Designing an antibody Fv against a DUF5678 protein

The target is a DUF5678 domain-containing protein from the DPANN group of archaea, and the sequence here may be just one domain of it. The site in question spans the N-terminal helical region, a strand nearer the C-terminus and the neighbouring loops, with a mix of hydrophobic and acidic side chains.

Target sequence: MEQSQELELLNGFEKDSAWFHEHINKLRGEGFTGRFVAIKGSKPIASGEKMDSVIKEIEKIGENPSFIFIEFVHPEGYTLIL

Starting Fv: VH: QVQLQESGPGLVKPSETLSLTCTVSGGSLFGNRLYWGWIRQPPGKGLEWIGSIDYSGTAYYNPSLKSRVTISVDTSKNQFSLKMNSMTAADTAVYYCARLFELPHPSSSSFYANVIDYWGQGTLVTVSS VL: QSALTQPPSVSGAPGQRVAISCTGSSANIGAGYSVHWYQQLPRTAPKLLIYGNSARRSGVPDRFSGSQSGTSASLVITGLQPEDEADYFCQSLDSSLNAEVFGTGTKVTVL

Computed backbone of the complex, before any changes:
Amino acid sequence: MEQSQELELLNGFEKDSAWFHEHINKLRGEGFTGRFVAIKGSKPIASGEKMDSVIKEIEKIGENPSFIFIEFVHPEGYTLIL
Amino acid sequence: QVQLQESGPGLVKPSETLSLTCTVSGGSLFGNRLYWGWIRQPPGKGLEWIGSIDYSGTAYYNPSLKSRVTISVDTSKNQFSLKMNSMTAADTAVYYCARLFELPHPSSSSFYANVIDYWGQGTLVTVSS
Amino acid sequence: QSALTQPPSVSGAPGQRVAISCTGSSANIGAGYSVHWYQQLPRTAPKLLIYGNSARRSGVPDRFSGSQSGTSASLVITGLQPEDEADYFCQSLDSSLNAEVFGTGTKVTVL
Repeated sequence: MEQSQELELLNGFEKDSAWFHEHINKLRGEGFTGRFVAIKGSKPIASGEKMDSVIKEIEKIGENPSFIFIEFVHPEGYTLIL
Repeated sequence: QVQLQESGPGLVKPSETLSLTCTVSGGSLFGNRLYWGWIRQPPGKGLEWIGSIDYSGTAYYNPSLKSRVTISVDTSKNQFSLKMNSMTAADTAVYYCARLFELPHPSSSSFYANVIDYWGQGTLVTVSS
Repeated sequence: QSALTQPPSVSGAPGQRVAISCTGSSANIGAGYSVHWYQQLPRTAPKLLIYGNSARRSGVPDRFSGSQSGTSASLVITGLQPEDEADYFCQSLDSSLNAEVFGTGTKVTVL
């Protein structure tokens, strides 16, 4: 039997990544620009200036960092290449 | 949607240094469990992993190439790069940049190989005098 | 000599089953490292089909399946379709080479 938890990791990561990129401007407007942000259930659950800080915050709220999408909220302009 | 695009010269003279850049769009270099890698494929042949780098700048290299390869990351440009010294005709190949995903730790004794979930379209590099 | 060996080619008629072996060693698959599979259509980049030995990437048809046993892995295609004609590569980690390693590649021909 394939381990269902491992089966969902890459596919789940893809869903969270797609959501993040679709909503990055919303995250900027919420004050997350220049921070790493942990996403669960289509909302931020932790943030920080460094990845290690976000991981610690995830652990403090009882979540496992290995199963949480974390991404950096780039300043506006990273996708404007002419 | 994450996209990766290689850029750099298509022709390199023997003994010179190859320099390639991968531009990541639709996504960030930062991410839990992500590595950014280079893989090459000589024409009509198989695939060879060159090396990978995480967002913090920690790089891992194929030991067969390590003495002449440097991979670097520029987070401000959302790019990562490959330099390969002392090029020879044997280095002629299509060079791919790629995103690698580290599978999570299982509860015990499990082992992982990084999975390549996104590939660039590849760029042919020919080494010729 | 490659760390992961695949047959150079396999073939089948539409609707048939083909299997592609990926033969490794105690330094890679036999050490418990996961096997991933990639499909490379002509003149294109490879794309991920199967990861973690048997998990299908989102969007991959269920006629593709993967398995691992001992020092070897297998990709099986059932209900073979003309669009499955491609090169297929396995991939794992090799602890003695300290490297990600790819199989030698298998061309699938649909007759």

All structures and binding outcomes here are computed predictions, with no experimental measurements behind them. H: and L: mark the binder's heavy and light chains, and residues without a prefix belong to the target. Numbering is sequential along each chain and follows no antibody scheme. Each variant is made from, and compared with, the best design so far, which I call the template.

1. The variant with H: proline 106 to glutamate is predicted to behave as a binder equivalent to the template. The edit trades a rigid CDR-H3 residue for a flexible, acidic one. Neither the starting design nor this variant settles into a reliable pose, so there are no contacts to interpret. The proline stays.

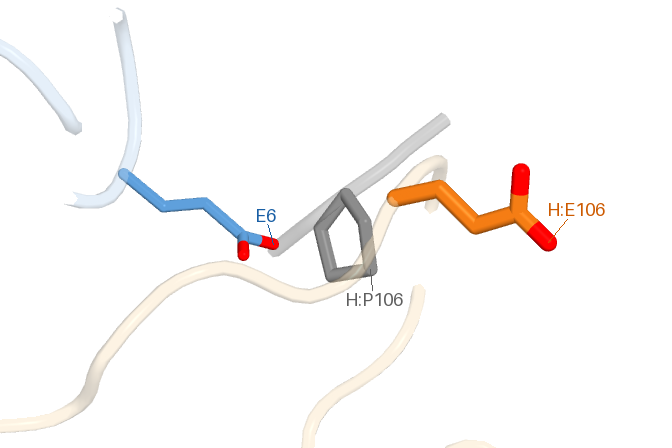
H: proline 106 to glutamate, shown with the target's Glu6; in the close-ups the old side chain is gray, the new one orange and the target's residues blue. Throughout, dashed lines are the polar contacts of just the one model drawn; the text goes by what most predictions agree on, which may be fewer bonds.

2. In terms of predicted binding, H: tyrosine 55 to phenylalanine leaves the binder on par with the template. This CDR-H2 edit removes the hydroxyl and keeps the ring. The placement on the target remains uncertain, so it says little about whether that hydroxyl is useful. H:Tyr55 is retained.

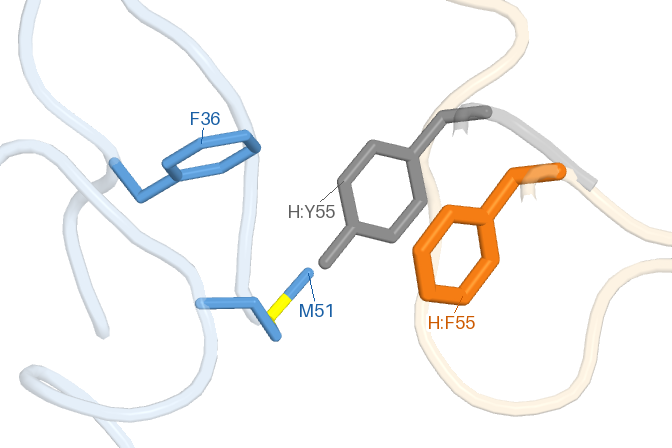
H: tyrosine 55 to phenylalanine, with Phe36 and Met51 of the target.

3. Bottom line on H: arginine 99 to tyrosine: poorer predicted binding. An arginine at the base of CDR-H3 often helps organize the loop, and a neutral ring may do that less well. That is only a guess, as neither version has a trustworthy pose. The edit is dropped.

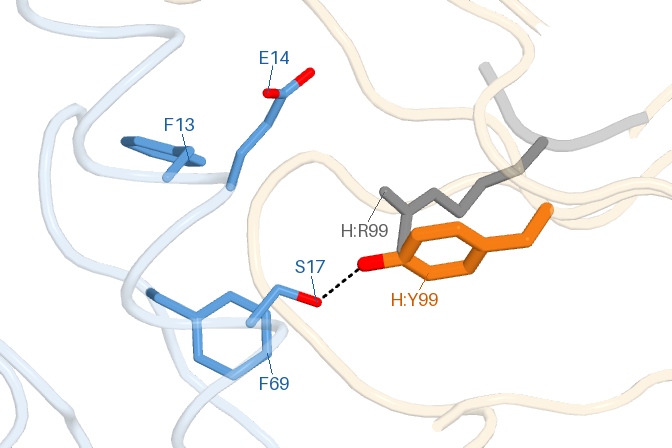
H: arginine 99 to tyrosine, with the target's Phe13, Glu14, Ser17 and Phe69.

4. The variant with L: arginine 57 to threonine behaves as a compromised binder in the model. CDR-L2 gives up a long, positive side chain for a short, neutral one, which could be a handicap against an acidic target. With the docking still unresolved, no particular contact can be blamed. L:Arg57 stays.

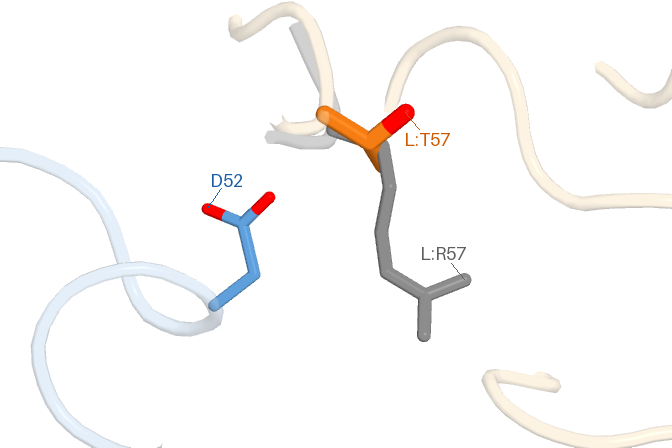
L: arginine 57 to threonine, with the old binder laid onto the new pose and the target's Asp52 drawn.

5. As far as binding goes, L: tyrosine 51 to leucine is expected to make the binder superior to the template. This framework position borders CDR-L2. With tyrosine there is no dependable pose, whereas the leucine rests against Glu6, Leu7 and Leu10 on the target's N-terminal helix. My inference is that a smaller, aliphatic side chain fits that leucine-rich face better than a bulky phenol does. This variant becomes the template.

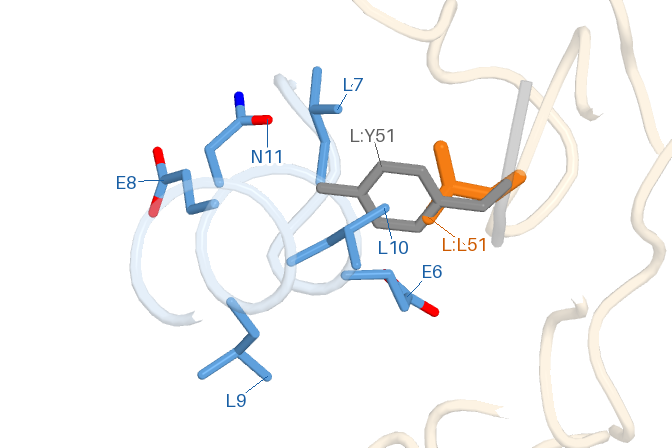
L: tyrosine 51 to leucine, with the target's Glu6, Leu7, Glu8, Leu9, Leu10 and Asn11.

6. Bottom line on H: leucine 34 to arginine: greatly improved predicted binding. In CDR-H1, the leucine only lies against Phe13. The arginine keeps that contact, reaches Phe69, hydrogen bonds to the Ile70 backbone and forms a salt bridge with Glu71. Nearby, H:Ser28 swaps its hydrogen bond to Glu71 for one made through its own backbone and packs against that residue, while H:Phe30 pairs backbone to backbone with Phe72. Arginine seems to suit the spot because its stem can lie along aromatic rings while its charged tip ties the loop to the target's strand. The edit is carried forward.

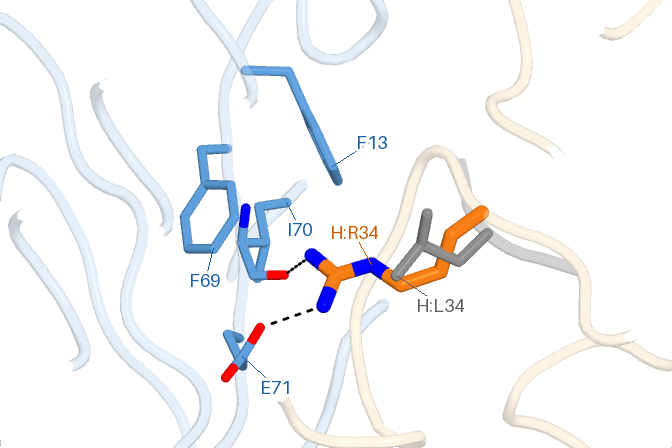
H: leucine 34 to arginine, with the target's Phe13, Phe69, Ile70 and Glu71.

7. The variant with L: asparagine 53 to serine is modelled as a binder equivalent to the template. Neither residue makes lasting contact with the target from this CDR-L2 position, which fits the lack of effect from exchanging small polar side chains. The template keeps L:Asn53.

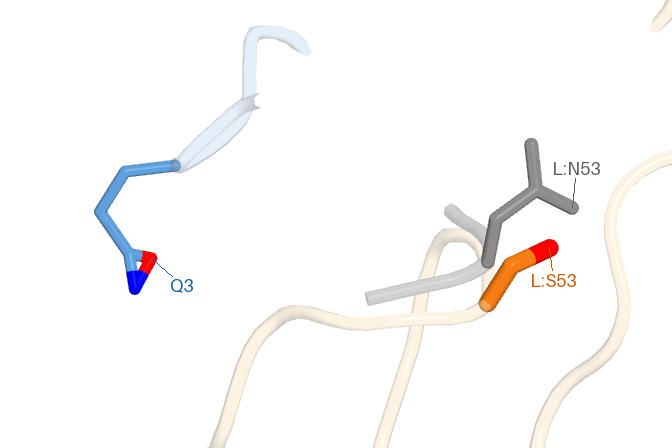
L: asparagine 53 to serine, with Gln3 of the target.

8. For predicted binding, H: phenylalanine 30 to methionine puts the binder ahead of the template. Both versions of this CDR-H1 residue nestle against Phe36, Phe72 and His74, and both keep the backbone pairing with Phe72, so the contacts alone do not explain the gain. Perhaps the flexible methionine adapts to this aromatic cluster more easily than a rigid ring. H:Met30 joins the template.

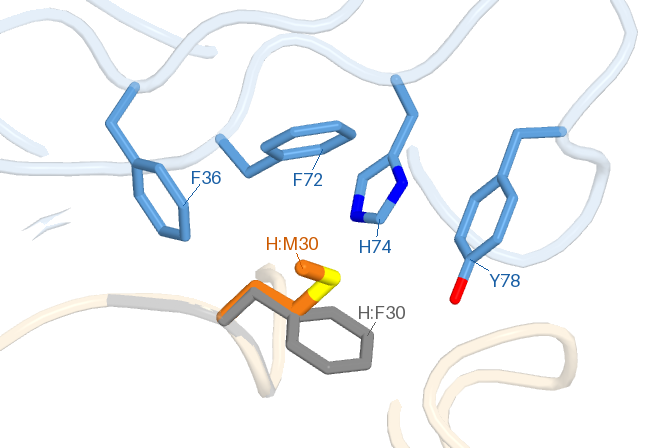
H: phenylalanine 30 to methionine, with the target's Phe36, Phe72, His74 and Tyr78.

9. Bottom line on L: serine 54 to glycine: predicted binding essentially unaffected. The CDR-L2 serine hydrogen bonds to Gln3, while the glycine has no persistent contact, and L:Arg57 also loses its packing against Leu10. Apparently these contacts contribute little here. The edit is not adopted.

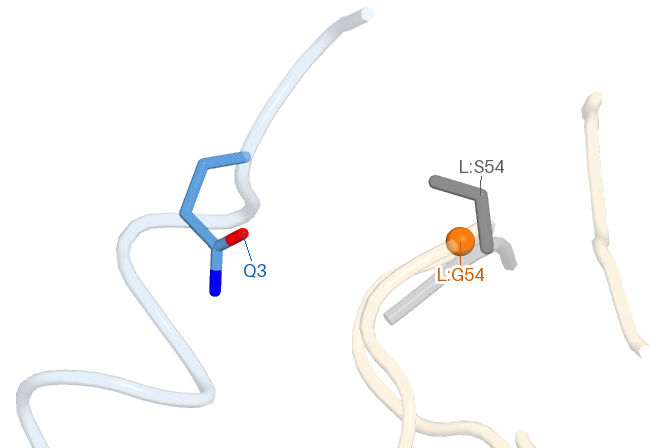
L: serine 54 to glycine, with Gln3 of the target.

10. The variant with H: arginine 33 to lysine is expected to bind about as well as the template. The CDR-H1 arginine sits against Phe13, Ser66 and Phe67 and hydrogen bonds to the Ser66 backbone. Lysine preserves all of this except the Phe67 contact, which suggests that either long, basic side chain can do the job. H:Arg33 remains.

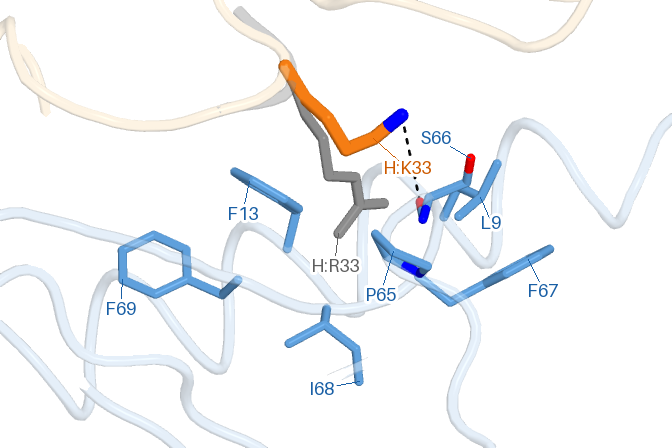
H: arginine 33 to lysine, with the target's Leu9, Phe13 and Pro65 through Phe69.

11. In terms of binding the target, H: alanine 113 to glutamate is predicted to make the binder superior to the template. Neither residue at this CDR-H3 position stays in touch with the target, and the contact changes appear in CDR-H1. H:Asn32 gains packing against Phe13, H:Arg33 shifts from Phe67 to Leu9, and H:Arg34 leaves Phe13 and favors Phe69. The benefit is presumably indirect, perhaps through how the loops sit together, but the contacts do not reveal a mechanism. This variant is the new template.

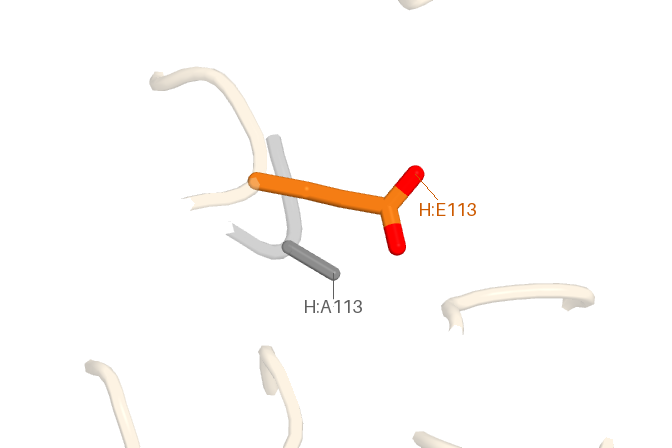
H: alanine 113 to glutamate, with no target residue close enough to be drawn.

12. Bottom line on H: glycine 31 to leucine: poorer binding, by prediction. The CDR-H1 glycine only grazes Met51, Ile70 and Glu71. Leucine does pack against Glu71, but H:Asn32 loses Phe13, and H:Arg34 loses both Phe69 and its hydrogen bond to the Ile70 backbone. The loop probably needs glycine's small size or backbone freedom to seat those neighbours. H:Gly31 is kept.

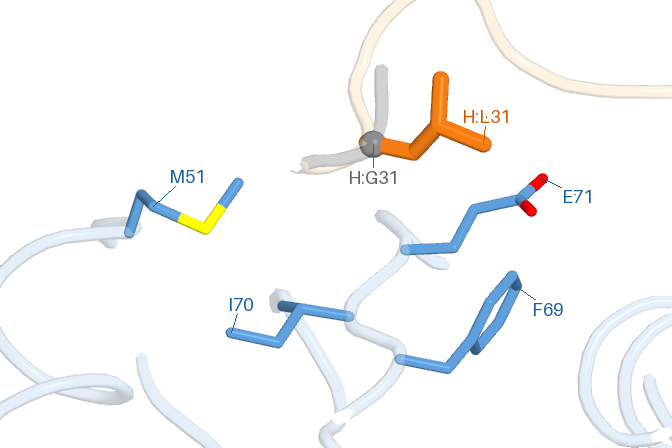
H: glycine 31 to leucine, with the target's Met51, Phe69, Ile70 and Glu71.

13. The variant with H: glycine 26 to methionine comes out as equivalent to the template in predicted binding. At the start of CDR-H1, either residue merely brushes His21. The added side chain seems to find nothing to grip at this edge of the site, and the template is unchanged.

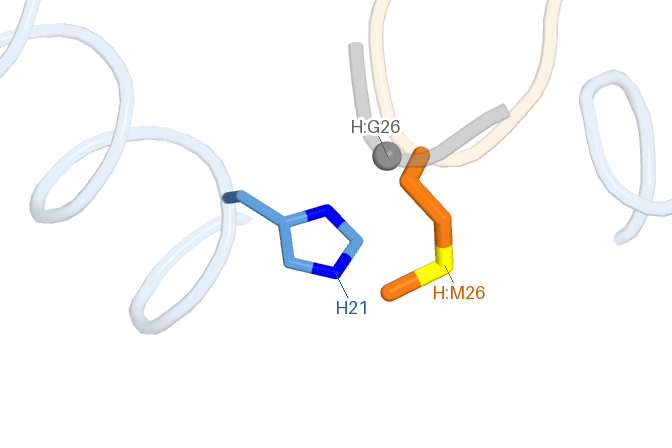
H: glycine 26 to methionine, with His21 of the target.

14. In computed binding, H: asparagine 32 to arginine makes the binder far inferior to the template. The CDR-H1 asparagine tucks against Phe13, Met51 and Ile70, hydrogen bonds to the backbones of Ile68 and Ile70, and pairs its own backbone with Ile70. Arginine keeps the pairing and the Met51 and Ile70 packing, but gives up Phe13 and the other hydrogen bonds, reaching instead to Ile55 and Pro65 and bonding to the Pro65 backbone. H:Arg33 also loses Leu9, and H:Arg34 slips from Phe69 to Phe13. A short amide likely matches the strand's backbone groups in a way that a long, charged side chain cannot. The edit is discarded.

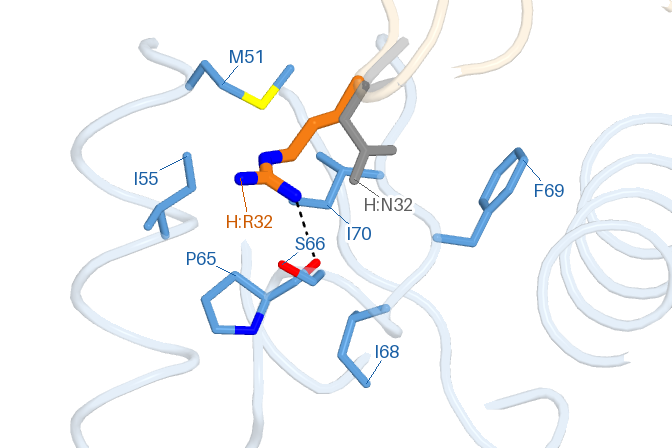
H: asparagine 32 to arginine, with the target's Met51, Ile55, Pro65, Ser66, Ile68, Phe69 and Ile70.

15. Bottom line on H: arginine 34 to glutamine: weaker predicted binding. The Phe69 packing, the hydrogen bond to the Ile70 backbone and the Glu71 salt bridge all disappear, and glutamine holds no stable contact in their place. Since leucine also does worse here, the position appears to need arginine's reach and charge, with neither polarity nor hydrophobicity enough alone. H:Arg34 stays.

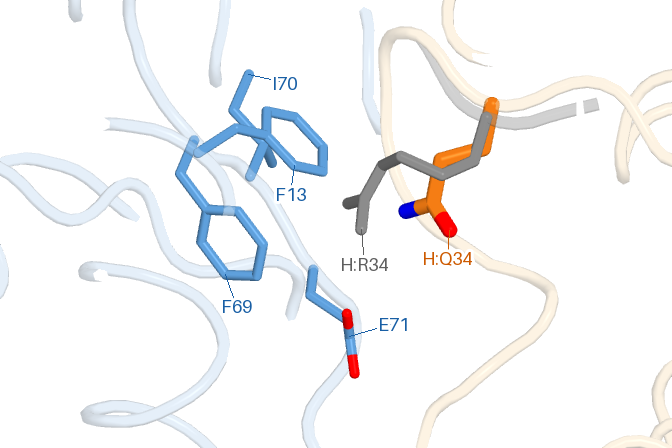
H: arginine 34 to glutamine, with the target's Phe13, Phe69, Ile70 and Glu71.

The best design overall is variant 11, which carries L:Leu51, H:Arg34, H:Met30 and H:Glu113. It is predicted to bind far better than the starting Fv, and its interface is modelled with confidence.

Final Fv: VH: QVQLQESGPGLVKPSETLSLTCTVSGGSLMGNRRYWGWIRQPPGKGLEWIGSIDYSGTAYYNPSLKSRVTISVDTSKNQFSLKMNSMTAADTAVYYCARLFELPHPSSSSFYENVIDYWGQGTLVTVSS VL: QSALTQPPSVSGAPGQRVAISCTGSSANIGAGYSVHWYQQLPRTAPKLLILGNSARRSGVPDRFSGSQSGTSASLVITGLQPEDEADYFCQSLDSSLNAEVFGTGTKVTVL

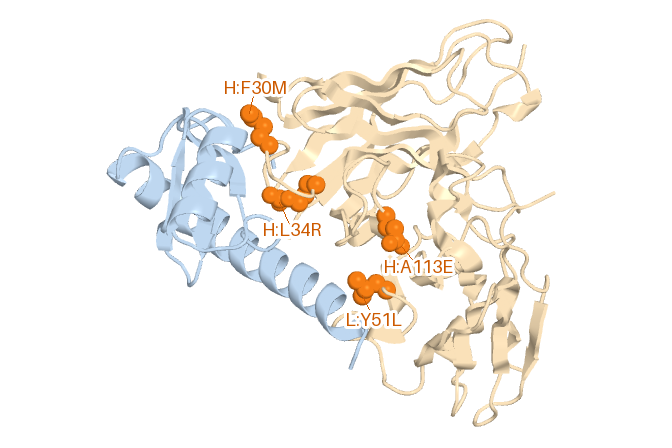
The whole final complex, with the target pale blue, the binder pale orange and the side chains that differ from the start as orange spheres.

So what does this target want? The predictions favor a CDR-H1 that lies along the Ile70 to Phe72 strand and hydrogen bonds to its backbone. That means methionine in preference to phenylalanine at H:30, glycine at H:31, a short amide at H:32, a long basic residue at H:33, and arginine at H:34 to meet Glu71. They also favor glutamate over alanine at H:113, away from the target.

On the N-terminal helix, the model favors mostly hydrophobic cover. L:Leu51 lies against Glu6 and Leu7, H:Phe101 covers Leu9, Leu10 and Phe13, and L:Arg57 adds a salt bridge to Glu14, although H:Phe101 is never varied. The substitutions tried at H:26, L:53 and L:54 make little difference. The predictions argue against bulk at H:31, tyrosine at L:51, trading away the arginines at H:34, H:99 or L:57, and above all a long, charged side chain in place of H:Asn32.